Designing a nanobody against a protein arginine phosphatase

The target is the low molecular weight protein arginine phosphatase from Candidatus Methanollivieraceae.

Target sequence: MPKSNHKKYKSILIVCSANTCRSPMAEAMLKKMIPDGIEIRSAGVSSIARNGGLMSLDARLALDDDEFYDEFFENFRTTSLRWHRDLIEQSDLILSMTREQKDKVLEFEEAKEKEVFTLKEFVRDDGSYKSSIFEDDISDPFGEDDSSYLRCREEIERCLKKVMEDVT

Starting nanobody, numbered sequentially along the chain: QVQLQESGGGLVQAGGSLRLSCAASGRTDDSPFMAWFRQTPGKEREFVAAIRWRSGKTLYADSVKGRLTISRGNAKNTVSLQMNVLKPDDTAVYYCAAIFSGADYNEAYWGQGTQVTVSS

The predicted pose of the binder on its target:
Amino acid sequence: MPKSNHKKYKSILIVCSANTCRSPMAEAMLKKMIPDGIEIRSAGVSSIARNGGLMSLDARLALDDDEFYDEFFENFRTTSLRWHRDLIEQSDLILSMTREQKDKVLEFEEAKEKEVFTLKEFVRDDGSYKSSIFEDDISDPFGEDDSSYLRCREEIERCLKKVMEDVT
Amino acid sequence: QVQLQESGGGLVQAGGSLRLSCAASGRTDDSPFMAWFRQTPGKEREFVAAIRWRSGKTLYADSVKGRLTISRGNAKNTVSLQMNVLKPDDTAVYYCAAIFSGADYNEAYWGQGTQVTVSS
């Protein structure tokens, strides 16, 4: 998949299932990497995603002990894409954590003509598409130990550094 | 099946201290968080503090850092919230919560709450 890597994006929407763990961590880290110039938001695409919920405590603990992340955690509320399709319309780039989530985003009429990728797909340098469903997925650490959340954070962070290079 | 009983609330003057306790019964998961939230009339419950039971790692709201301390209690399956240098803005109903893996708050167990009133 070719990247329009010199395109200037004004708004990025990051999507996971419930908007409690992976996408909030991604939103927080990317906002810290790109403090202005690009609107960065996150939402959940699953039917279980709710508006007004809190970020996972395990997800917060996986981020650095940092005042920026403390403030993010306290102010963050979950968003369900089902009830906020305006987020799709307002976004120039939509990045999901998994292929399944990408496919769910593409079911929205508002996503027609939008750039929608998994995070790993977007940052892949070789331009090849791998057919394995797990090579493009960032696994859900839900229900696992502290180290699973840390590995998930680190994997997301590696991808986001490449996103920052591509969009700035 | 998890039951939570808060205690230690009351009336205290500004600058004073109070210690809240929460006893949990029925806990069998060794990974969950115990947390304190608070709520004033007309507002949503707001996060105060949490402790990850196994590791002892803690999180605090910025508004309470340095003044409030969450810790595991002396009795099995208890947590406490030591509240120092209390301000009138700390007046609220304080709720204890047991939060299971992934911090899905829809699966949290809540206590009935204990009132803390800080007079000026």
């Amino acid at each position: 998949m070719p990247k329009s890597n010199h395109k200037k994006y004004k708004s990025i929407l990051i999507v996971c299932s419930a908007n409690t763990c992976r996408s909030p961590m991604a939103e927080a880290m990317l906002k810290k990497m790109i403090p202005d110039g690009i609107e960065i938001r996150s939402a959940g695409v699953s039917s279980i995603a709710r508006n007004g919920g809190l970020m996972s405590l395990d997800a917060r603990l996986a981020l650095d002990d940092d005042e920026f992340y403390d403030e993010f955690f306290e102010n963050f509320r979950t968003t369900s894409l089902r009830w906020h399709r305006d987020l799709i319309e307002q976004s120039d780039l939509i990045l999901s954590m998994t292929r399944e989530q990408k496919d769910k985003v593409l079911e929205f009429e508002e996503a027609k003509e939008k750039e929608v990728f998994t995070l790993k797909e977007f940052v892949r340098d070789d331009g090849s598409y791998k057919s394995s469903i797990f090579e493009d997925d960032i696994s859900d650490p839900f229900g696992e130990d502290d180290s699973s959340y840390l590995r998930c954070r680190e994997e997301i962070e590696r991808c986001l550094k490449k996103v920052m290079e591509d969009v700035t | 099946q998890v039951q939570l009983q808060e205690s230690g609330g009351g009336l205290v003057q500004a600058g004073g201290s109070l210690r809240l306790s929460c006893a949990a019964s029925g806990r069998t998961d060794d990974s969950p968080f115990m947390a304190w939230f608070r709520q004033t009339p007309g507002k949503e419950r707001e996060f105060v503090a949490a402790i990850r039971w196994r590791s002892g790692k803690t999180l605090y709201a910025d508004s309470v850092k340095g003044r409030l301390t969450i810790s595991r209690g002396n009795a099995k399956n208890t947590v406490s919230l030591q509240m120092n240098v209390l301000k009138p803005d700390d007046t609220a109903v304080y709720y204890c919560a047991a939060i299971f893996s992934g911090a899905d708050y829809n699966e949290a167990y809540w206590g009935q709450g204990t009132q803390v009133t800080v007079s000026s």

All structures and outcomes here are predictions from modeled complexes, not measurements.

Problem: How does the starting nanobody, the first parent, respond to G102Y, Y105W and N106T in its CDR3 loop?

Solution: The mutations are predicted to destabilize the complex strongly. In the parent, G102 grazes the target, Y105 rests on target L54, and N106 meets target R50. The mutant has no reliable pose. Larger rings may crowd the loop, but no single mutation can be blamed.

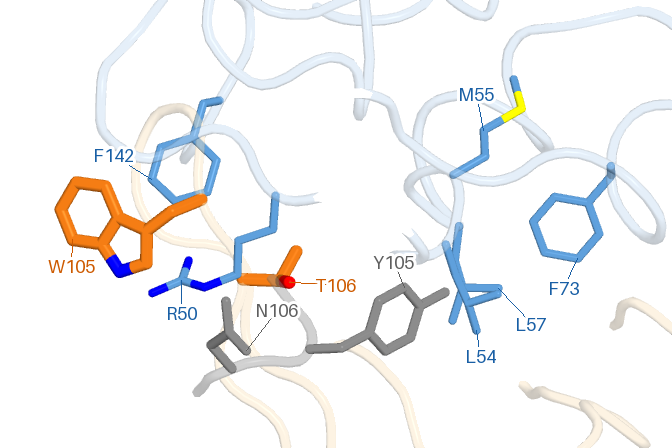
Y105W and N106T laid onto the parent's pose, with old side chains gray, new ones orange, and target residues including R50 and L54 blue. These views use one predicted model apiece and draw its polar contacts as dashes; the text follows the consensus of the predictions, so the two can differ.

Problem: What does R52K, in CDR2, do?

Solution: It is predicted to stabilize the complex, and this mutant becomes the parent. Arginine forms salt bridges with target D58 and D146 while pressing against target L61 and D146. Lysine keeps both bridges without that packing, so its slimmer charged tip may fit better between the acids.

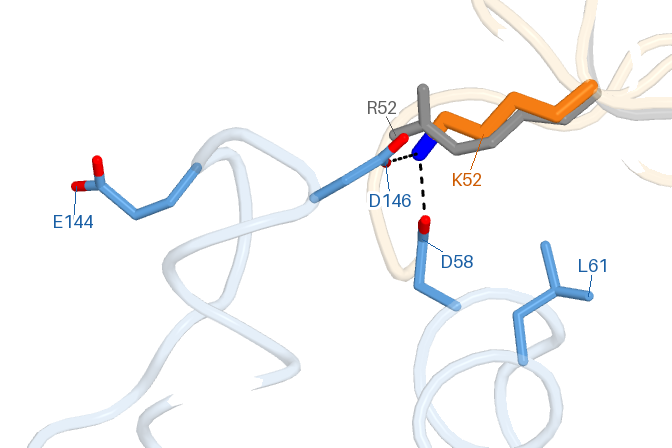
R52K with target D58, L61 and D146.

Problem: What if K52N in CDR2 joins G102V and Y105W in CDR3?

Solution: A large destabilization is predicted, and the mutant cannot be placed with confidence. Neutral asparagine cannot replace the salt bridges of K52. The other mutations may also matter, since the parent's G102 skims the target, and its Y105 contacts target L54 and L57 and hydrogen-bonds to the backbone of target M55.

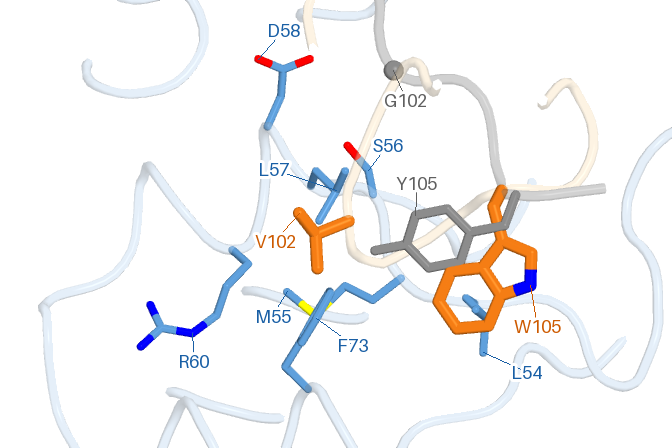
Y105W and G102V laid onto the parent's pose, near target L54, M55, L57 and D58.

Problem: How do F33D in CDR1, S55A in CDR2 and I99F in CDR3 fare together?

Solution: They are predicted to destabilize the complex severely. The parent's F33 lies against target helix residues L57, D58 and L61, its I99 also meets L57, and its S55 brushes target D146. No dependable pose emerges, but an aspartate facing two leucines and an acid is a plausible cause.

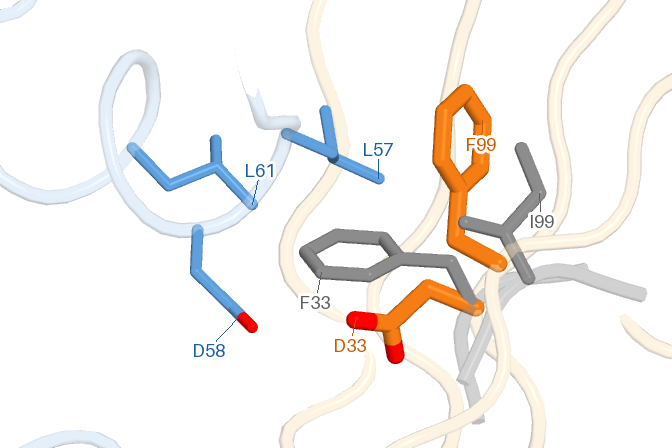
F33D and I99F with target L57, D58 and L61.

Problem: What follows from L59T alone, in CDR2?

Solution: This mutation is predicted to destabilize the complex greatly. The parent's leucine sits against target R60 and L61, whereas the mutant's placement is uncertain. Shorter, more polar threonine probably cannot cover that stretch of helix.

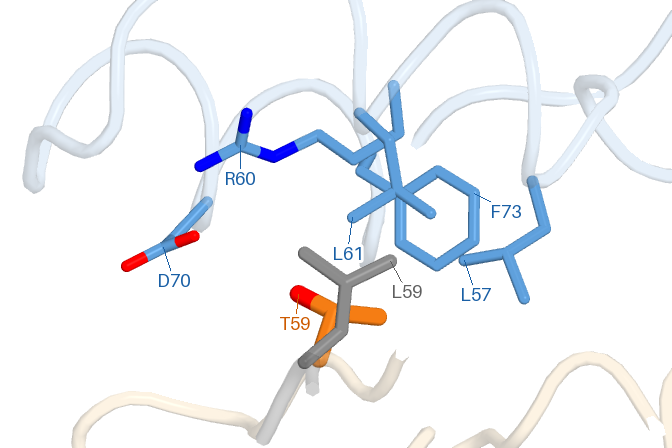
L59T with target L57, R60, L61 and F73.

Problem: Does R54H, in CDR2, make a difference?

Solution: Predicted stability is about unchanged, and the parent stays. Neither arginine nor histidine contacts the target steadily, which may explain the tolerance. Elsewhere, binder Y105 loses its hydrogen bond to target M55 at no evident cost.

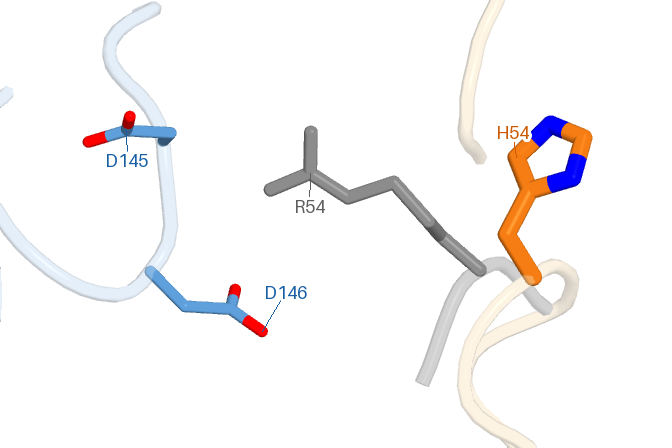
R54H with target D145 and D146.

Problem: What happens when D104S removes a charge from CDR3?

Solution: The complex is predicted to be about as stable as before, so the parent is kept. A salt bridge with target R50 gives way to faint contacts with target A18, T20, I48 and F142, and binder Y105 loses its hold on target L54, M55 and L57. The contacts do not explain why these losses cost so little.

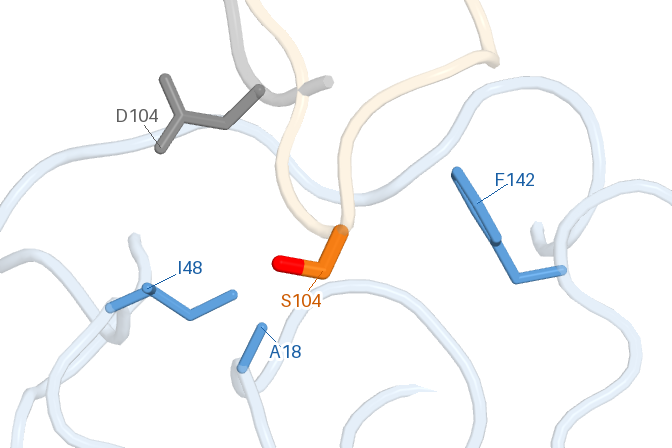
D104S near target A18, I48 and F142, with the parent laid onto the mutant's pose.

Problem: What comes of F33Y in CDR1 with I99M and S101G in CDR3?

Solution: The trio is predicted to destabilize the complex sharply, leaving no trustworthy pose. The parent's F33 and I99 both lean on target L57, while its S101 only grazes the target. An added hydroxyl, a flexible methionine or a looser backbone could each disturb that fit.

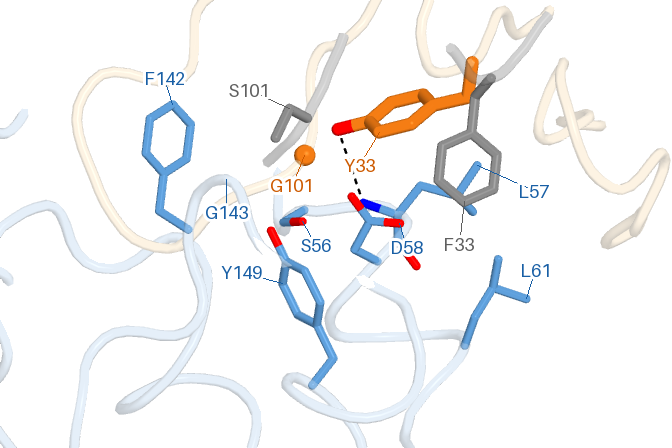
F33Y and S101G with target L57, D58, L61 and F142.

Problem: How does A103G, in CDR3, compare with the parent?

Solution: It is predicted to stabilize the complex and is carried forward. Alanine brushes target F142, whereas glycine lies lightly against target S56, L57 and D58. Binder Y105 loses its hydrogen bond to target M55. These contacts hardly explain the gain, though glycine may let the loop settle more comfortably.

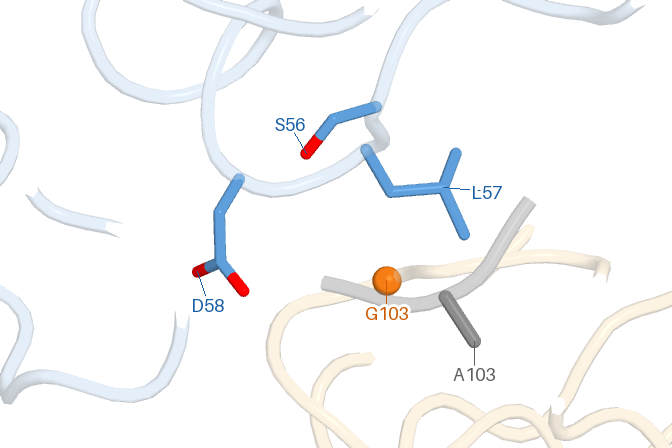
A103G near target S56, L57 and D58, with the earlier binder laid onto the new pose.

Problem: What about F33Y in CDR1 with I99V and G103L in CDR3?

Solution: Strong destabilization is predicted, with no convincing placement for the mutant. All three parent residues touch target L57, though G103 does so only faintly. Valine may fall short, leucine may crowd, or tyrosine's hydroxyl may suit the patch poorly, but these effects cannot be separated.

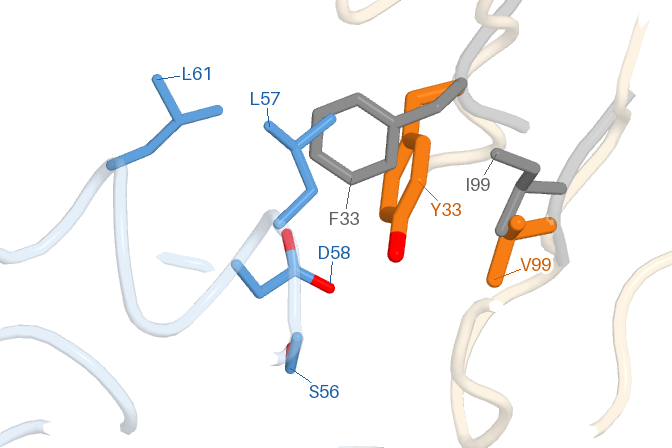
F33Y and I99V with target L57, D58 and L61.

Problem: What does S101W, in CDR3, bring?

Solution: It is predicted to destabilize the complex heavily. Serine just reaches target F142, while tryptophan packs against target T20, M55, S56 and F142, and binder D104 gains a hydrogen bond to target S17. The added contacts do not account for the loss. Perhaps fitting the ring strains the loop.

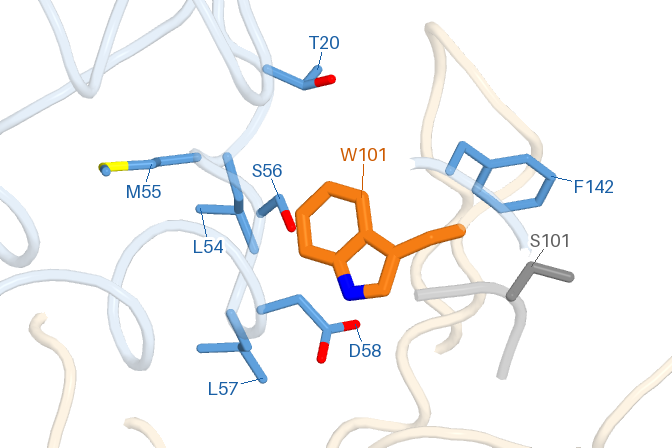
S101W with target T20, M55, S56 and F142.

Problem: How does the complex respond to S55Q, in CDR2?

Solution: The mutation is predicted to destabilize it, so the parent stands. Serine has no lasting target contact here, and glutamine only skims target D146. That small difference leaves the cause unclear.

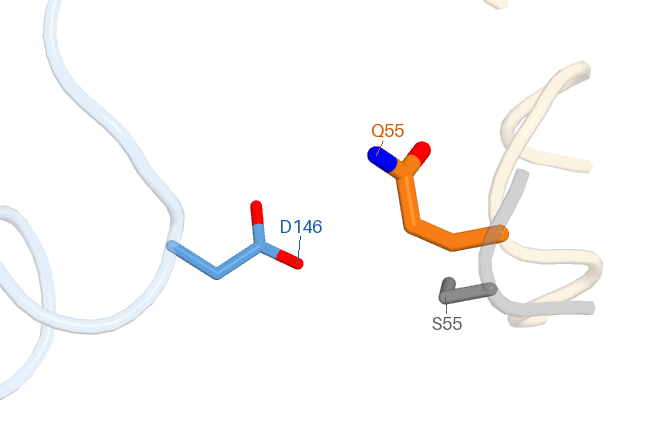
S55Q with target D146.

Problem: What results from S31I in CDR1, K57R in CDR2 and A108Y in CDR3?

Solution: Together they are predicted to stabilize the complex, giving a new parent. None of the old residues contacts the target steadily, nor does the new I31. Binder R57 lies against target L61, hydrogen-bonds to its backbone and forms a salt bridge with target D146, while binder Y108 covers target L54. Elsewhere, binder A61 meets target E74, and binder E107 pairs with target R50. The broader interface may help, but no one mutation can be credited.

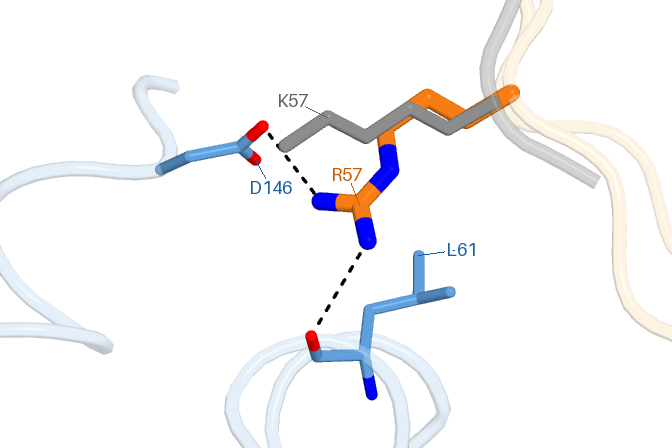
K57R with target L61 and D146.

Problem: What is the effect of Y108W, in CDR3?

Solution: It is predicted to leave stability about the same, and tyrosine stays. Tryptophan keeps the contact with target L54 and adds target L57, while binder A61 parts from target E74. Either ring seems to suit this nonpolar surface.

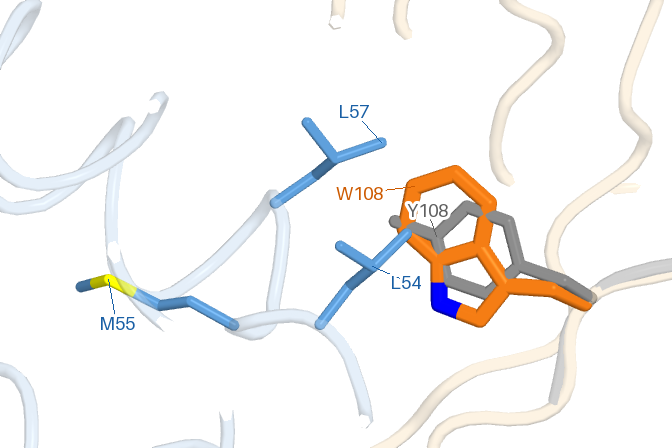
Y108W with target L54, M55 and L57.

Problem: How does R57V, in CDR2, fare?

Solution: Little change in stability is predicted, so arginine remains. Valine still touches target L61 but gives up the hydrogen bond to it and the salt bridge with target D146, and binder I99 loses contact with target L57. Arginine's polar contacts therefore appear dispensable.

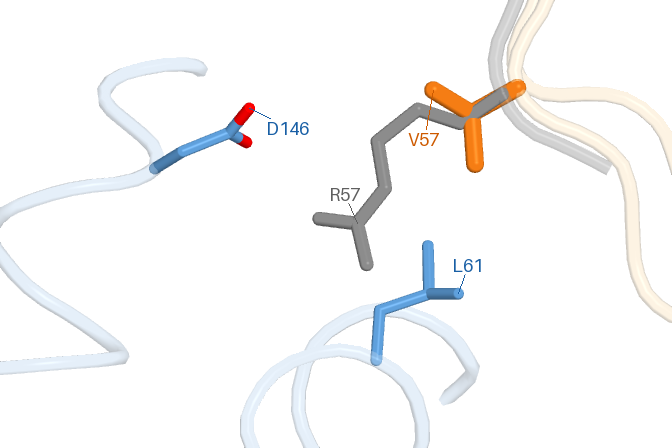
R57V with target L61 and D146.

The best design carries S31I, R52K, K57R, A103G and A108Y. It is predicted to form a far more stable complex than the starting nanobody, with a confidently modeled interface.

Final sequence: QVQLQESGGGLVQAGGSLRLSCAASGRTDDIPFMAWFRQTPGKEREFVAAIKWRSGRTLYADSVKGRLTISRGNAKNTVSLQMNVLKPDDTAVYYCAAIFSGGDYNEYYWGQGTQVTVSS

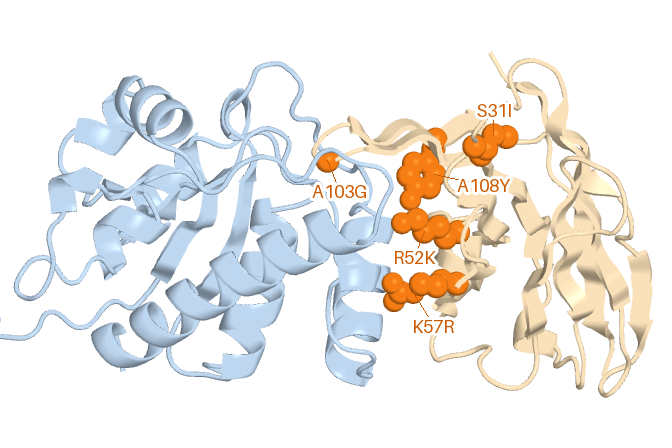
The final complex, with the target pale blue, the binder pale orange, and side chains that differ from the start as orange spheres.

The predictions favor nonpolar cover for the target helix bearing L57, R60 and L61, supplied by binder F33, A50, L59 and I99. The evidence is clearest for L59, since F33 and I99 change only in groups and A50 is untested. They also favor lysine at binder position 52, between target D58 and D146, and glycine at 103. Binder position 108 accepts tyrosine or tryptophan against target L54, and position 57 accepts arginine or valine against target L61. The untested framework residues F37, F47, E44 and K65 add modeled contacts with target L54, F73, R77 and D70, respectively.

In the binder, the predictions disfavor threonine at 59, tryptophan at 101 and, less severely, glutamine at 55. They also weigh against the tested combinations that alter 33 and 99 together or enlarge both 102 and 105.